User: The target is a cohesin domain-containing protein, possibly just one domain of it: MASGIKGSSKPSGGTPTYATTALVTATATTTLILAVCNQTAAADTIKVAVIPASVSTSSGAIADQYYIEFDFSLGANTSFERTGITLESGARLIVGSGAGSCSFVAYGLES

The starting nanobody, numbered sequentially along its chain, is: QVQLVESGGGSAQPGGSLRLSCAVSGSGITPLMRGWFRQAPGKQRELVARILRGNDPTNYADSVKGRFTISRDNGWNTVYLQSNSLKPEDSAVYYCNVRAVNPERFRIGQYWGQGTQVTVSS

Computed backbone of the complex, before any changes:
Amino acid sequence: MASGIKGSSKPSGGTPTYATTALVTATATTTLILAVCNQTAAADTIKVAVIPASVSTSSGAIADQYYIEFDFSLGANTSFERTGITLESGARLIVGSGAGSCSFVAYGLES
Amino acid sequence: QVQLVESGGGSAQPGGSLRLSCAVSGSGITPLMRGWFRQAPGKQRELVARILRGNDPTNYADSVKGRFTISRDNGWNTVYLQSNSLKPEDSAVYYCNVRAVNPERFRIGQYWGQGTQVTVSS
Repeated sequence: MASGIKGSSKPSGGTPTYATTALVTATATTTLILAVCNQTAAADTIKVAVIPASVSTSSGAIADQYYIEFDFSLGANTSFERTGITLESGARLIVGSGAGSCSFVAYGLES
Repeated sequence: QVQLVESGGGSAQPGGSLRLSCAVSGSGITPLMRGWFRQAPGKQRELVARILRGNDPTNYADSVKGRFTISRDNGWNTVYLQSNSLKPEDSAVYYCNVRAVNPERFRIGQYWGQGTQVTVSS
């Protein structure tokens, strides 16, 4: 059973797509904790999407049903944590921020 | 029990430096986010500096940018705040903070130190 940091990035601003490099691509069933830090003195928004392994789409807008956070407002210099994200093997966690001000880290436990 | 042990606070003259340290201990926790906050009398507690585990991005209050540096040891057991070019307005109680995975519940727990006084003479 492997645990540890599964991904870390500061995406450039804008809406993510299926082509956005995933924060995590799971290789086993993985339960994640996501931590996010807004690194600026201005508010930003975040999007967090879970893409099932059965979805092979590689470009274009992420379908609405895959978002678990859509434009959640994250205030200046603040942080956000989300628990309870479980990825099946082959699933992806894709994240983004509106202004590109937010850094993301995912900690996971594989089973 | 999770414990945070702060050190390095005290008095300084304007333009001086202090290095704050905060060690975390406790069974099985995994720090994800470490930070320093401060509270001056009559003011709300404010972020000073934060470091996020992974690629170690840092985040500073505008009032300390270029003067303060947050860093960590390799094991994420200790974080440091190198506080240079100190000003009287930096006087406050400084609190270290950790947000860490709590292994018993697989949730993020938040923990605070007791605070250490930094006093910069005017």

Advisor: All structures and effects on binding here are computed predictions, not measurements.

User: In the first trial, is phenylalanine in place of the binder's Met33 a downgrade from the starting design?

Advisor: No, it is a predicted upgrade and becomes the current lead. In CDR1, both side chains rest against the target's Ala35 and Ser79, but a rigid ring may fill that space better. Nearby contacts shift too, with the binder's Pro57 reaching the target's Cys37.

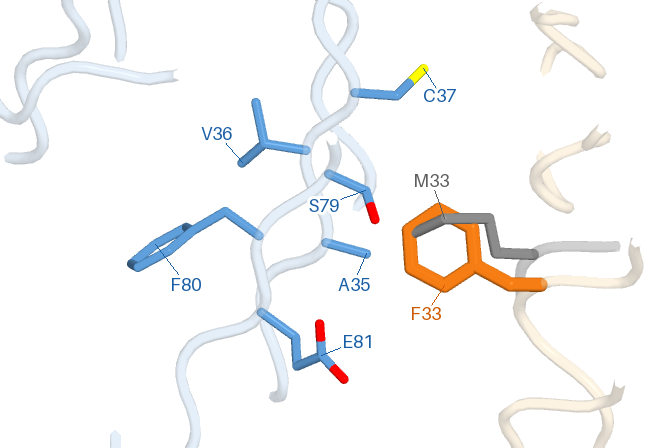
Phenylalanine in place of Met33 near the target's Ala35 and Ser79, with the old side chain gray, the new one orange and target residues blue. Each close-up shows one of several predicted models, with close polar atoms joined by dashes; the description keeps to bonds found in a majority of the models.

User: Does the binder lose affinity with methionine in place of Ile108?

Advisor: No, it gains predicted affinity, and this variant becomes the current lead. The CDR3 position keeps the same target partners, Ile33 and Glu81. Unbranched, flexible methionine may settle between them more easily.

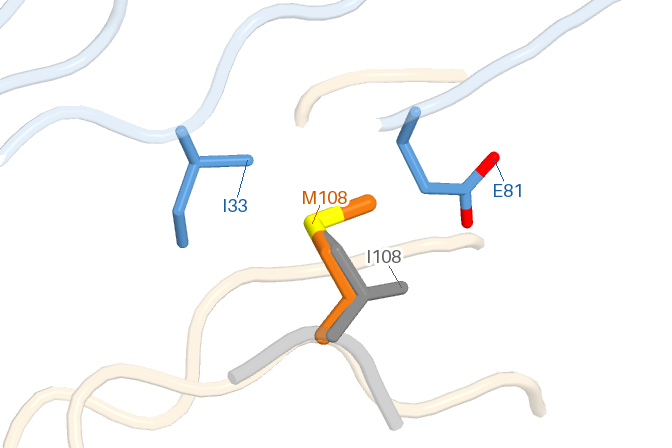
Methionine in place of Ile108, beside the target's Ile33 and Glu81.

User: Can I order serine in place of Pro57 without worrying about losing binding?

Advisor: No, predicted binding drops. In CDR2, proline lies against the target's Cys37 and Ser103, whereas serine hydrogen-bonds to the target's Gln39 and Ser103. Meanwhile, the binder's Asn55 and Asn59 lose hydrogen bonds to the target's Ser8 and Asn38, suggesting that proline's stiffness positions the loop.

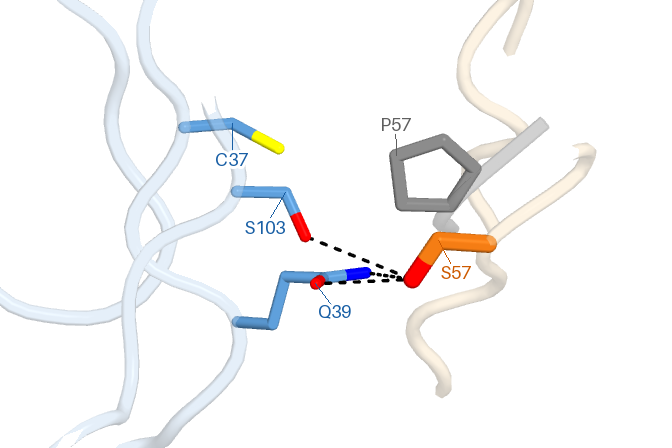
Serine in place of Pro57, with the target's Cys37, Gln39 and Ser103.

User: True or false: with asparagine in place of Leu52, aspartate in place of Gly54 and histidine in place of Phe106, the binder binds less tightly than the current lead.

Advisor: True, it is predicted to bind far less tightly, and no reliable bound arrangement emerges. In the current lead, Leu52 in CDR2 meets the target's Ala35, Cys37 and Val105, while Gly54 skims its Ser8. Phe106 in CDR3 covers the target's Thr31 to Ile33 and Tyr107 to Leu109. Making hydrophobic contacts polar is plausibly costly, but the edits cannot be judged separately.

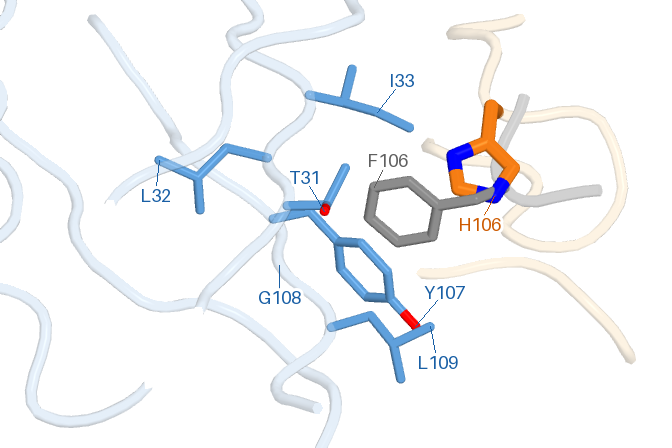
Histidine in place of Phe106, with the target's Thr31 to Ile33 and Tyr107 to Leu109.

User: What consequence does leucine in place of Asn59 have for binding?

Advisor: Predicted binding becomes much weaker, and the binder's placement is uncertain. This CDR2 asparagine touches the target's Gln39 and hydrogen-bonds to its Asn77 and Asn38 backbone. Leucine is similar in size but cannot make those bonds, which likely explains the loss.

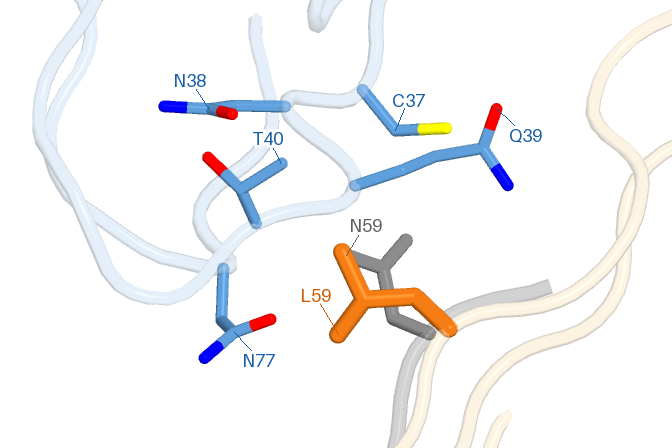
Leucine in place of Asn59, laid onto the earlier design's pose near the target's Asn38, Gln39 and Asn77.

User: Evaluate leucine in place of Thr30 against the current lead.

Advisor: It is predicted to underperform by a wide margin. Both residues sit in CDR1 against the target's Tyr107, so the contacts do not explain the drop.

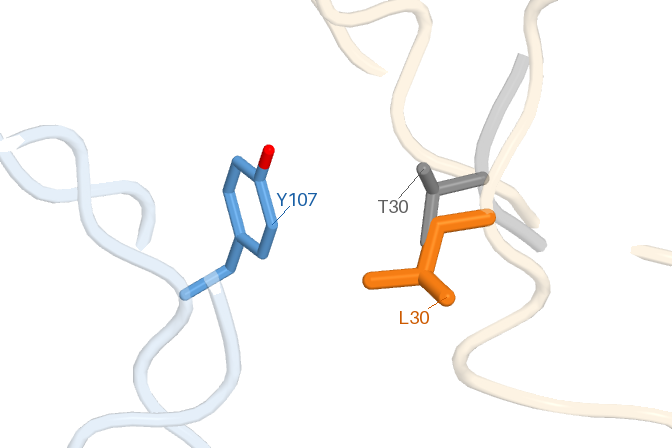
Leucine in place of Thr30, beside the target's Tyr107.

User: Is it a downgrade to put methionine in place of Phe33, methionine in place of Arg34 and isoleucine in place of Leu52?

Advisor: Yes, a large predicted downgrade. Binder position 33 keeps its partners but undoes the earlier gain, and position 34 has no lasting target contact either way. Isoleucine retains the target's Cys37 but loses its Ala35 and Val105, perhaps because it branches closer to the backbone. No single edit can take the blame.

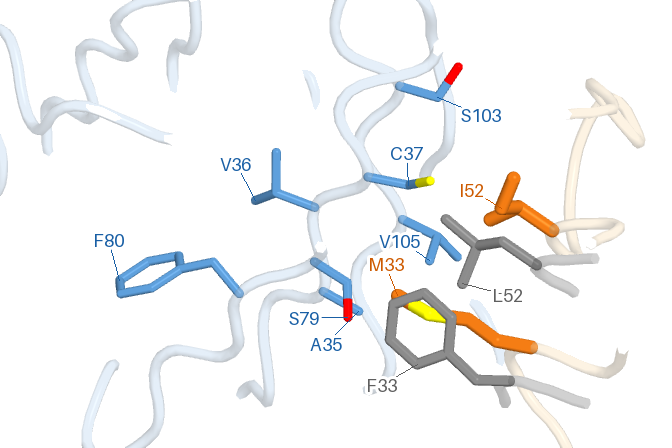
Methionine in place of Phe33 and isoleucine in place of Leu52, near the target's Ala35, Cys37, Ser79 and Val105.

User: Does serine in place of Arg99 cost the binder affinity?

Advisor: Yes, much predicted affinity is lost. From CDR3, arginine forms a salt bridge with the target's Glu81 and a hydrogen bond to its Ser79. Serine holds on to neither, presumably lacking the reach and positive charge.

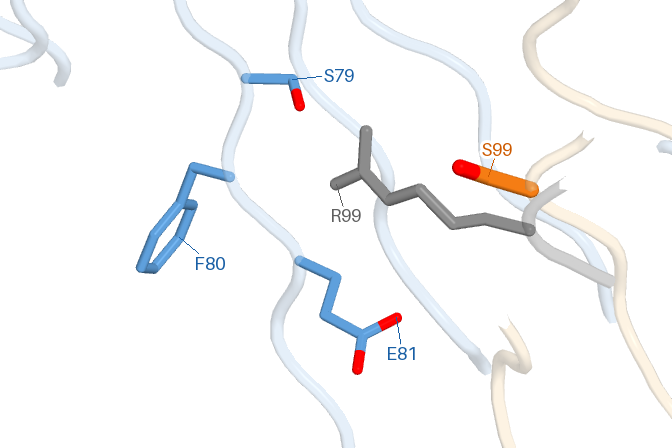
Serine in place of Arg99, with the target's Ser79 and Glu81.

User: Can I order tyrosine in place of Leu52 and expect to keep binding?

Advisor: No, predicted binding falls sharply, with no dependable model of the complex. Leucine nestles among the target's Ala35, Cys37 and Val105, where a bulky ring with a hydroxyl may not fit.

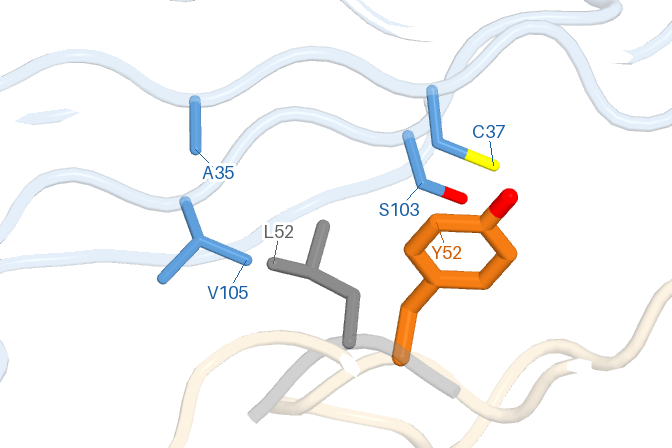
Tyrosine in place of Leu52, with the target's Ala35, Cys37 and Val105.

User: True or false: valine in place of Phe106 loosens binding relative to the current lead.

Advisor: True, predicted binding is far looser. Valine still touches the target's Thr31, Ile33 and Leu109, but gives up its Leu32, Tyr107 and Gly108. It seems too small to span both strands as the ring does.

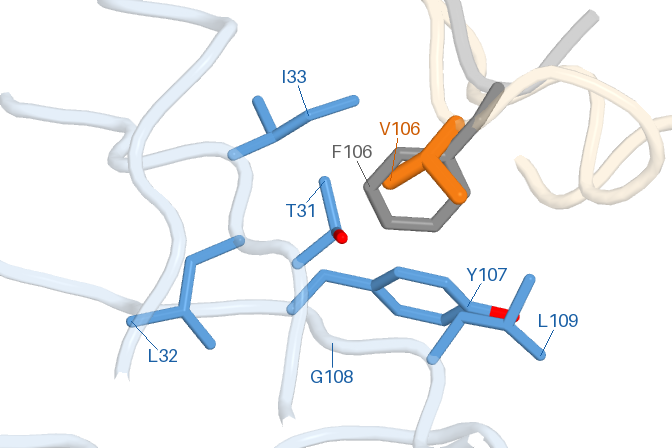
Valine in place of Phe106, among the target's Thr31 to Ile33 and Tyr107 to Leu109.

User: What happens to binding with serine in place of Gly28, glutamate in place of Pro103 and glutamate in place of Arg105?

Advisor: Predicted binding becomes stronger, and this variant is now the current lead. None of the old residues has a lasting target contact, nor do the binder's new Ser28 in CDR1 and Glu105 in CDR3. Its Glu103, however, lies against the target's Tyr107 and hydrogen-bonds to both that residue and Ser3. That is a plausible source of the gain, though it is not tested alone.

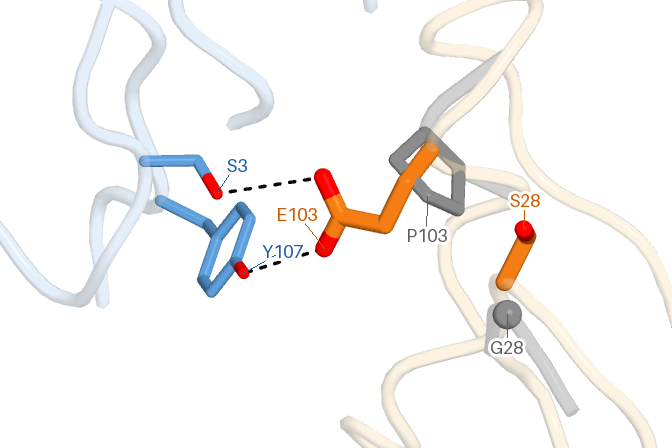
Glutamate in place of Pro103 and serine in place of Gly28, with the target's Ser3 and Tyr107.

User: Evaluate glycine in place of Pro57, methionine in place of Arg99 and leucine in place of Met108.

Advisor: The combination is predicted to fall far short of the current lead. Glycine only grazes the target's Cys37, Gln39 and Ser103, where proline sits snugly. Methionine touches the target's Glu81 but loses the salt bridge and the bond to Ser79. Leucine keeps the target's Ile33 and Glu81 and adds Thr83. The losses echo the serine trials at binder positions 57 and 99, but each edit's share is unknown.

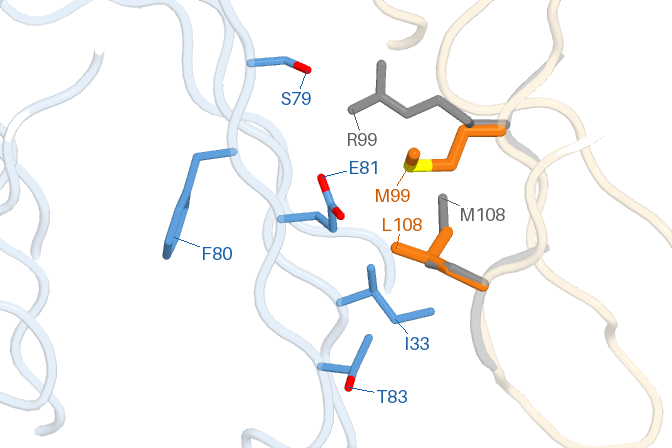
Leucine in place of Met108 and methionine in place of Arg99, near the target's Ile33, Ser79, Glu81 and Thr83.

User: Should asparagine in place of Phe33, asparagine in place of Arg50 and lysine in place of Arg53 count as a downgrade?

Advisor: Yes, the predicted downgrade is large. The binder's Asn33 hydrogen-bonds to the target's Ser79 but lacks the ring's contact with Ala35. In CDR2, Asn50 loses arginine's hydrogen bond to the target's Asn77 backbone, while Lys53 meets the target's Ile5 more fully than arginine does. The shortened side chains may leave gaps, though their effects are not separated here.

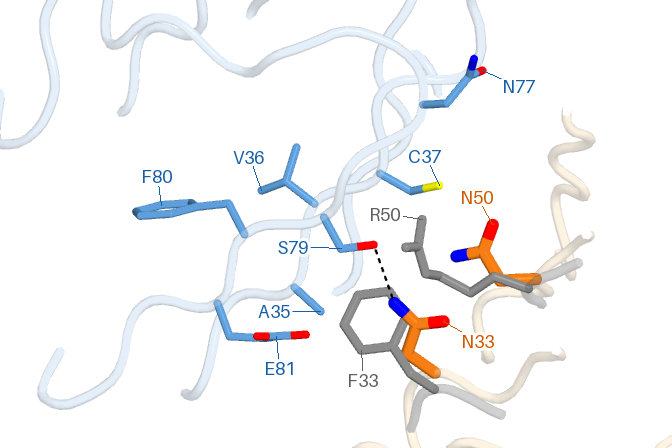
Asparagine in place of both Phe33 and Arg50, near the target's Ala35, Asn77 and Ser79.

User: Is affinity lost with isoleucine in place of Arg50?

Advisor: Yes, predicted affinity drops steeply. Arginine lies along the target's Ser79 and bonds to its Asn77 backbone, whereas isoleucine just brushes its Cys37. The binder's Asn59 also loses its bond to Asn77, so a long hydrogen-bond donor may support neighboring contacts as well.

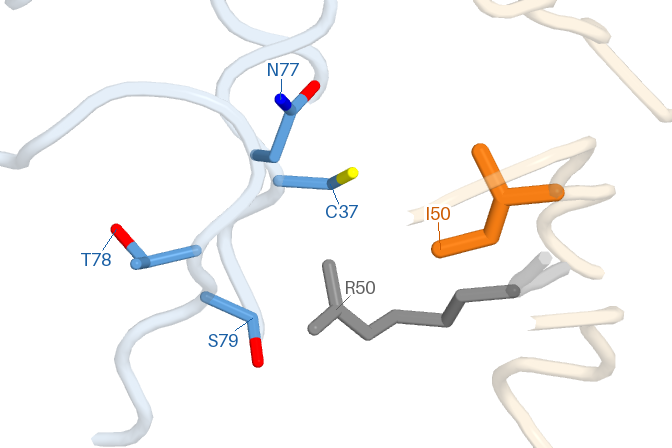
Isoleucine in place of Arg50, with the target's Cys37, Asn77 and Ser79.

User: Can I order threonine in place of Gly54 without risking binding?

Advisor: No, binding is expected to drop heavily. Glycine only skims the target's Ser8 and Val105. Threonine makes fuller contact with Ser8, but the binder's Thr30 loses a hydrogen bond to the target's Tyr107 and its Leu32 leaves that ring. A side chain here may shift the binder or strain a turn that suits glycine.

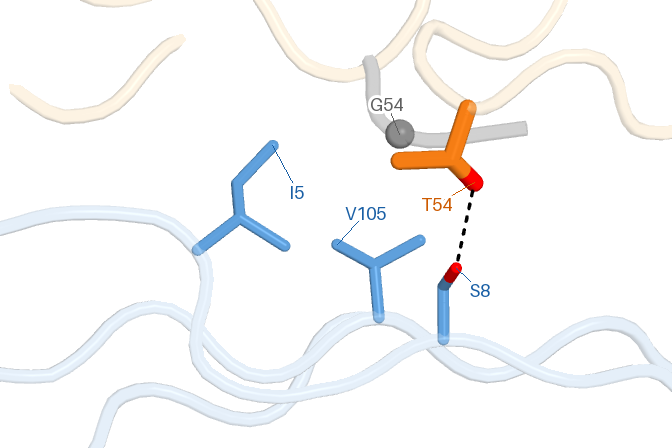
Threonine in place of Gly54, with the target's Ile5, Ser8 and Val105.

User: True or false: leucine in place of Phe106 binds less tightly than the current lead.

Advisor: True, predicted binding is weaker. Leucine keeps only Thr31 and Ile33 of the ring's target partners, and the binder's Glu103 loses its bond to the target's Ser3. Hydrophobicity alone appears insufficient.

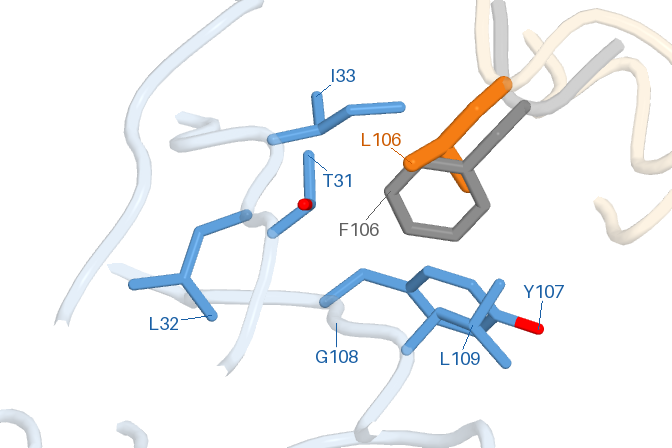
Leucine in place of Phe106, with the target's Thr31 to Ile33 and Tyr107 to Leu109.

User: What does asparagine in place of Arg53 do to binding?

Advisor: Predicted binding becomes much weaker. Arginine only grazes the target's Ile5 and Val105, and asparagine sits closer against Ile5, so the local contacts offer no explanation. The effect may be indirect, since the binder's Arg50, Leu52 and Pro57 lose contact with the target's Ser79, Ala35 and Cys37, respectively.

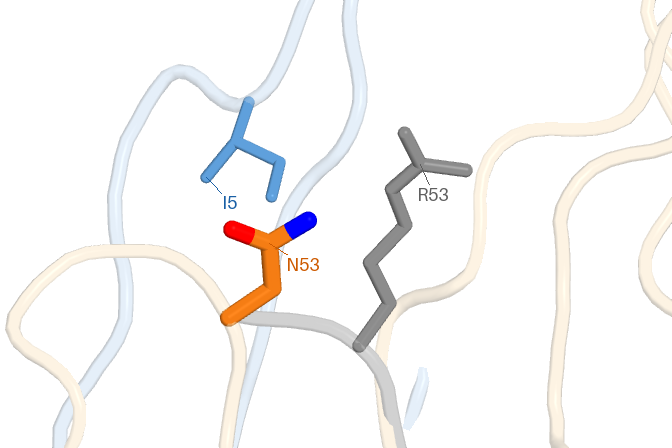
Asparagine in place of Arg53, beside the target's Ile5.

User: Evaluate valine in place of Phe106 again, now in the current lead that carries Glu103.

Advisor: It is predicted to underperform, though by less than before. Valine again keeps the target's Thr31, Ile33 and Leu109 while losing Leu32, Tyr107 and Gly108. As with leucine, the binder's Glu103 lets go of the target's Ser3, hinting that the ring also steadies CDR3.

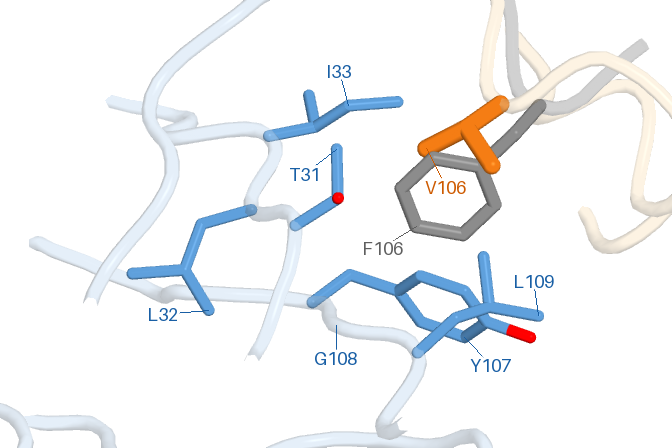
Valine in place of Phe106, with the target's Thr31 to Ile33 and Tyr107 to Leu109.

User: Which design is best overall?

Advisor: The current lead, which is predicted to bind far better than the starting design and has a confidently modelled interface. It carries forward Ser28, Phe33, Glu103, Glu105 and Met108.

Its sequence is: QVQLVESGGGSAQPGGSLRLSCAVSGSSITPLFRGWFRQAPGKQRELVARILRGNDPTNYADSVKGRFTISRDNGWNTVYLQSNSLKPEDSAVYYCNVRAVNEEEFRMGQYWGQGTQVTVSS

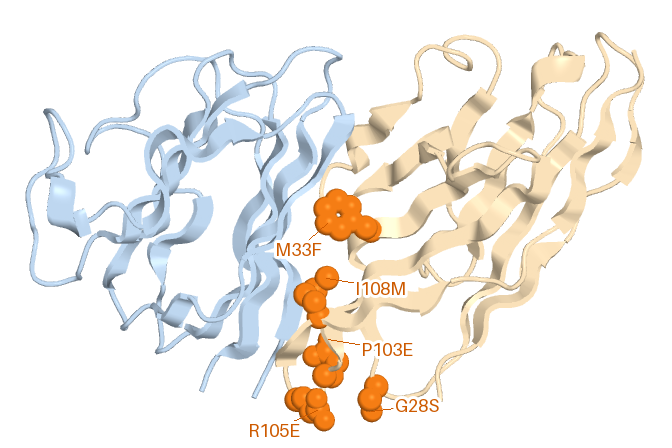
The whole final complex, with the target pale blue, the binder pale orange and side chains that differ from the start as orange spheres.

User: What does this target want from a binder?

Advisor: The predictions favor well-fitted hydrophobic side chains across its strands. That means a broad ring at binder position 106 for the target's patch around Ile33 and Tyr107, and phenylalanine at 33 over its Ala35 and Ser79. Leucine at 52 suits the target's Ala35, Cys37 and Val105, and methionine at 108 suits its Ile33 and Glu81.

They also favor specific polar partners: the binder's Arg99 for the target's Glu81 and Ser79, its Arg50 and Asn59 for the target's Asn77, and probably its Glu103 for the target's Ser3 and Tyr107. The binder's Pro57 and Gly54 are worth keeping, likely for loop shape, as are Thr30 and Arg53, for less clear reasons.

The predictions disfavor shrinking the ring at binder position 106, enlarging 52, or removing the charge and hydrogen bonding at 50, 59 and 99. A new local contact is also a poor guide when contacts elsewhere are lost with it.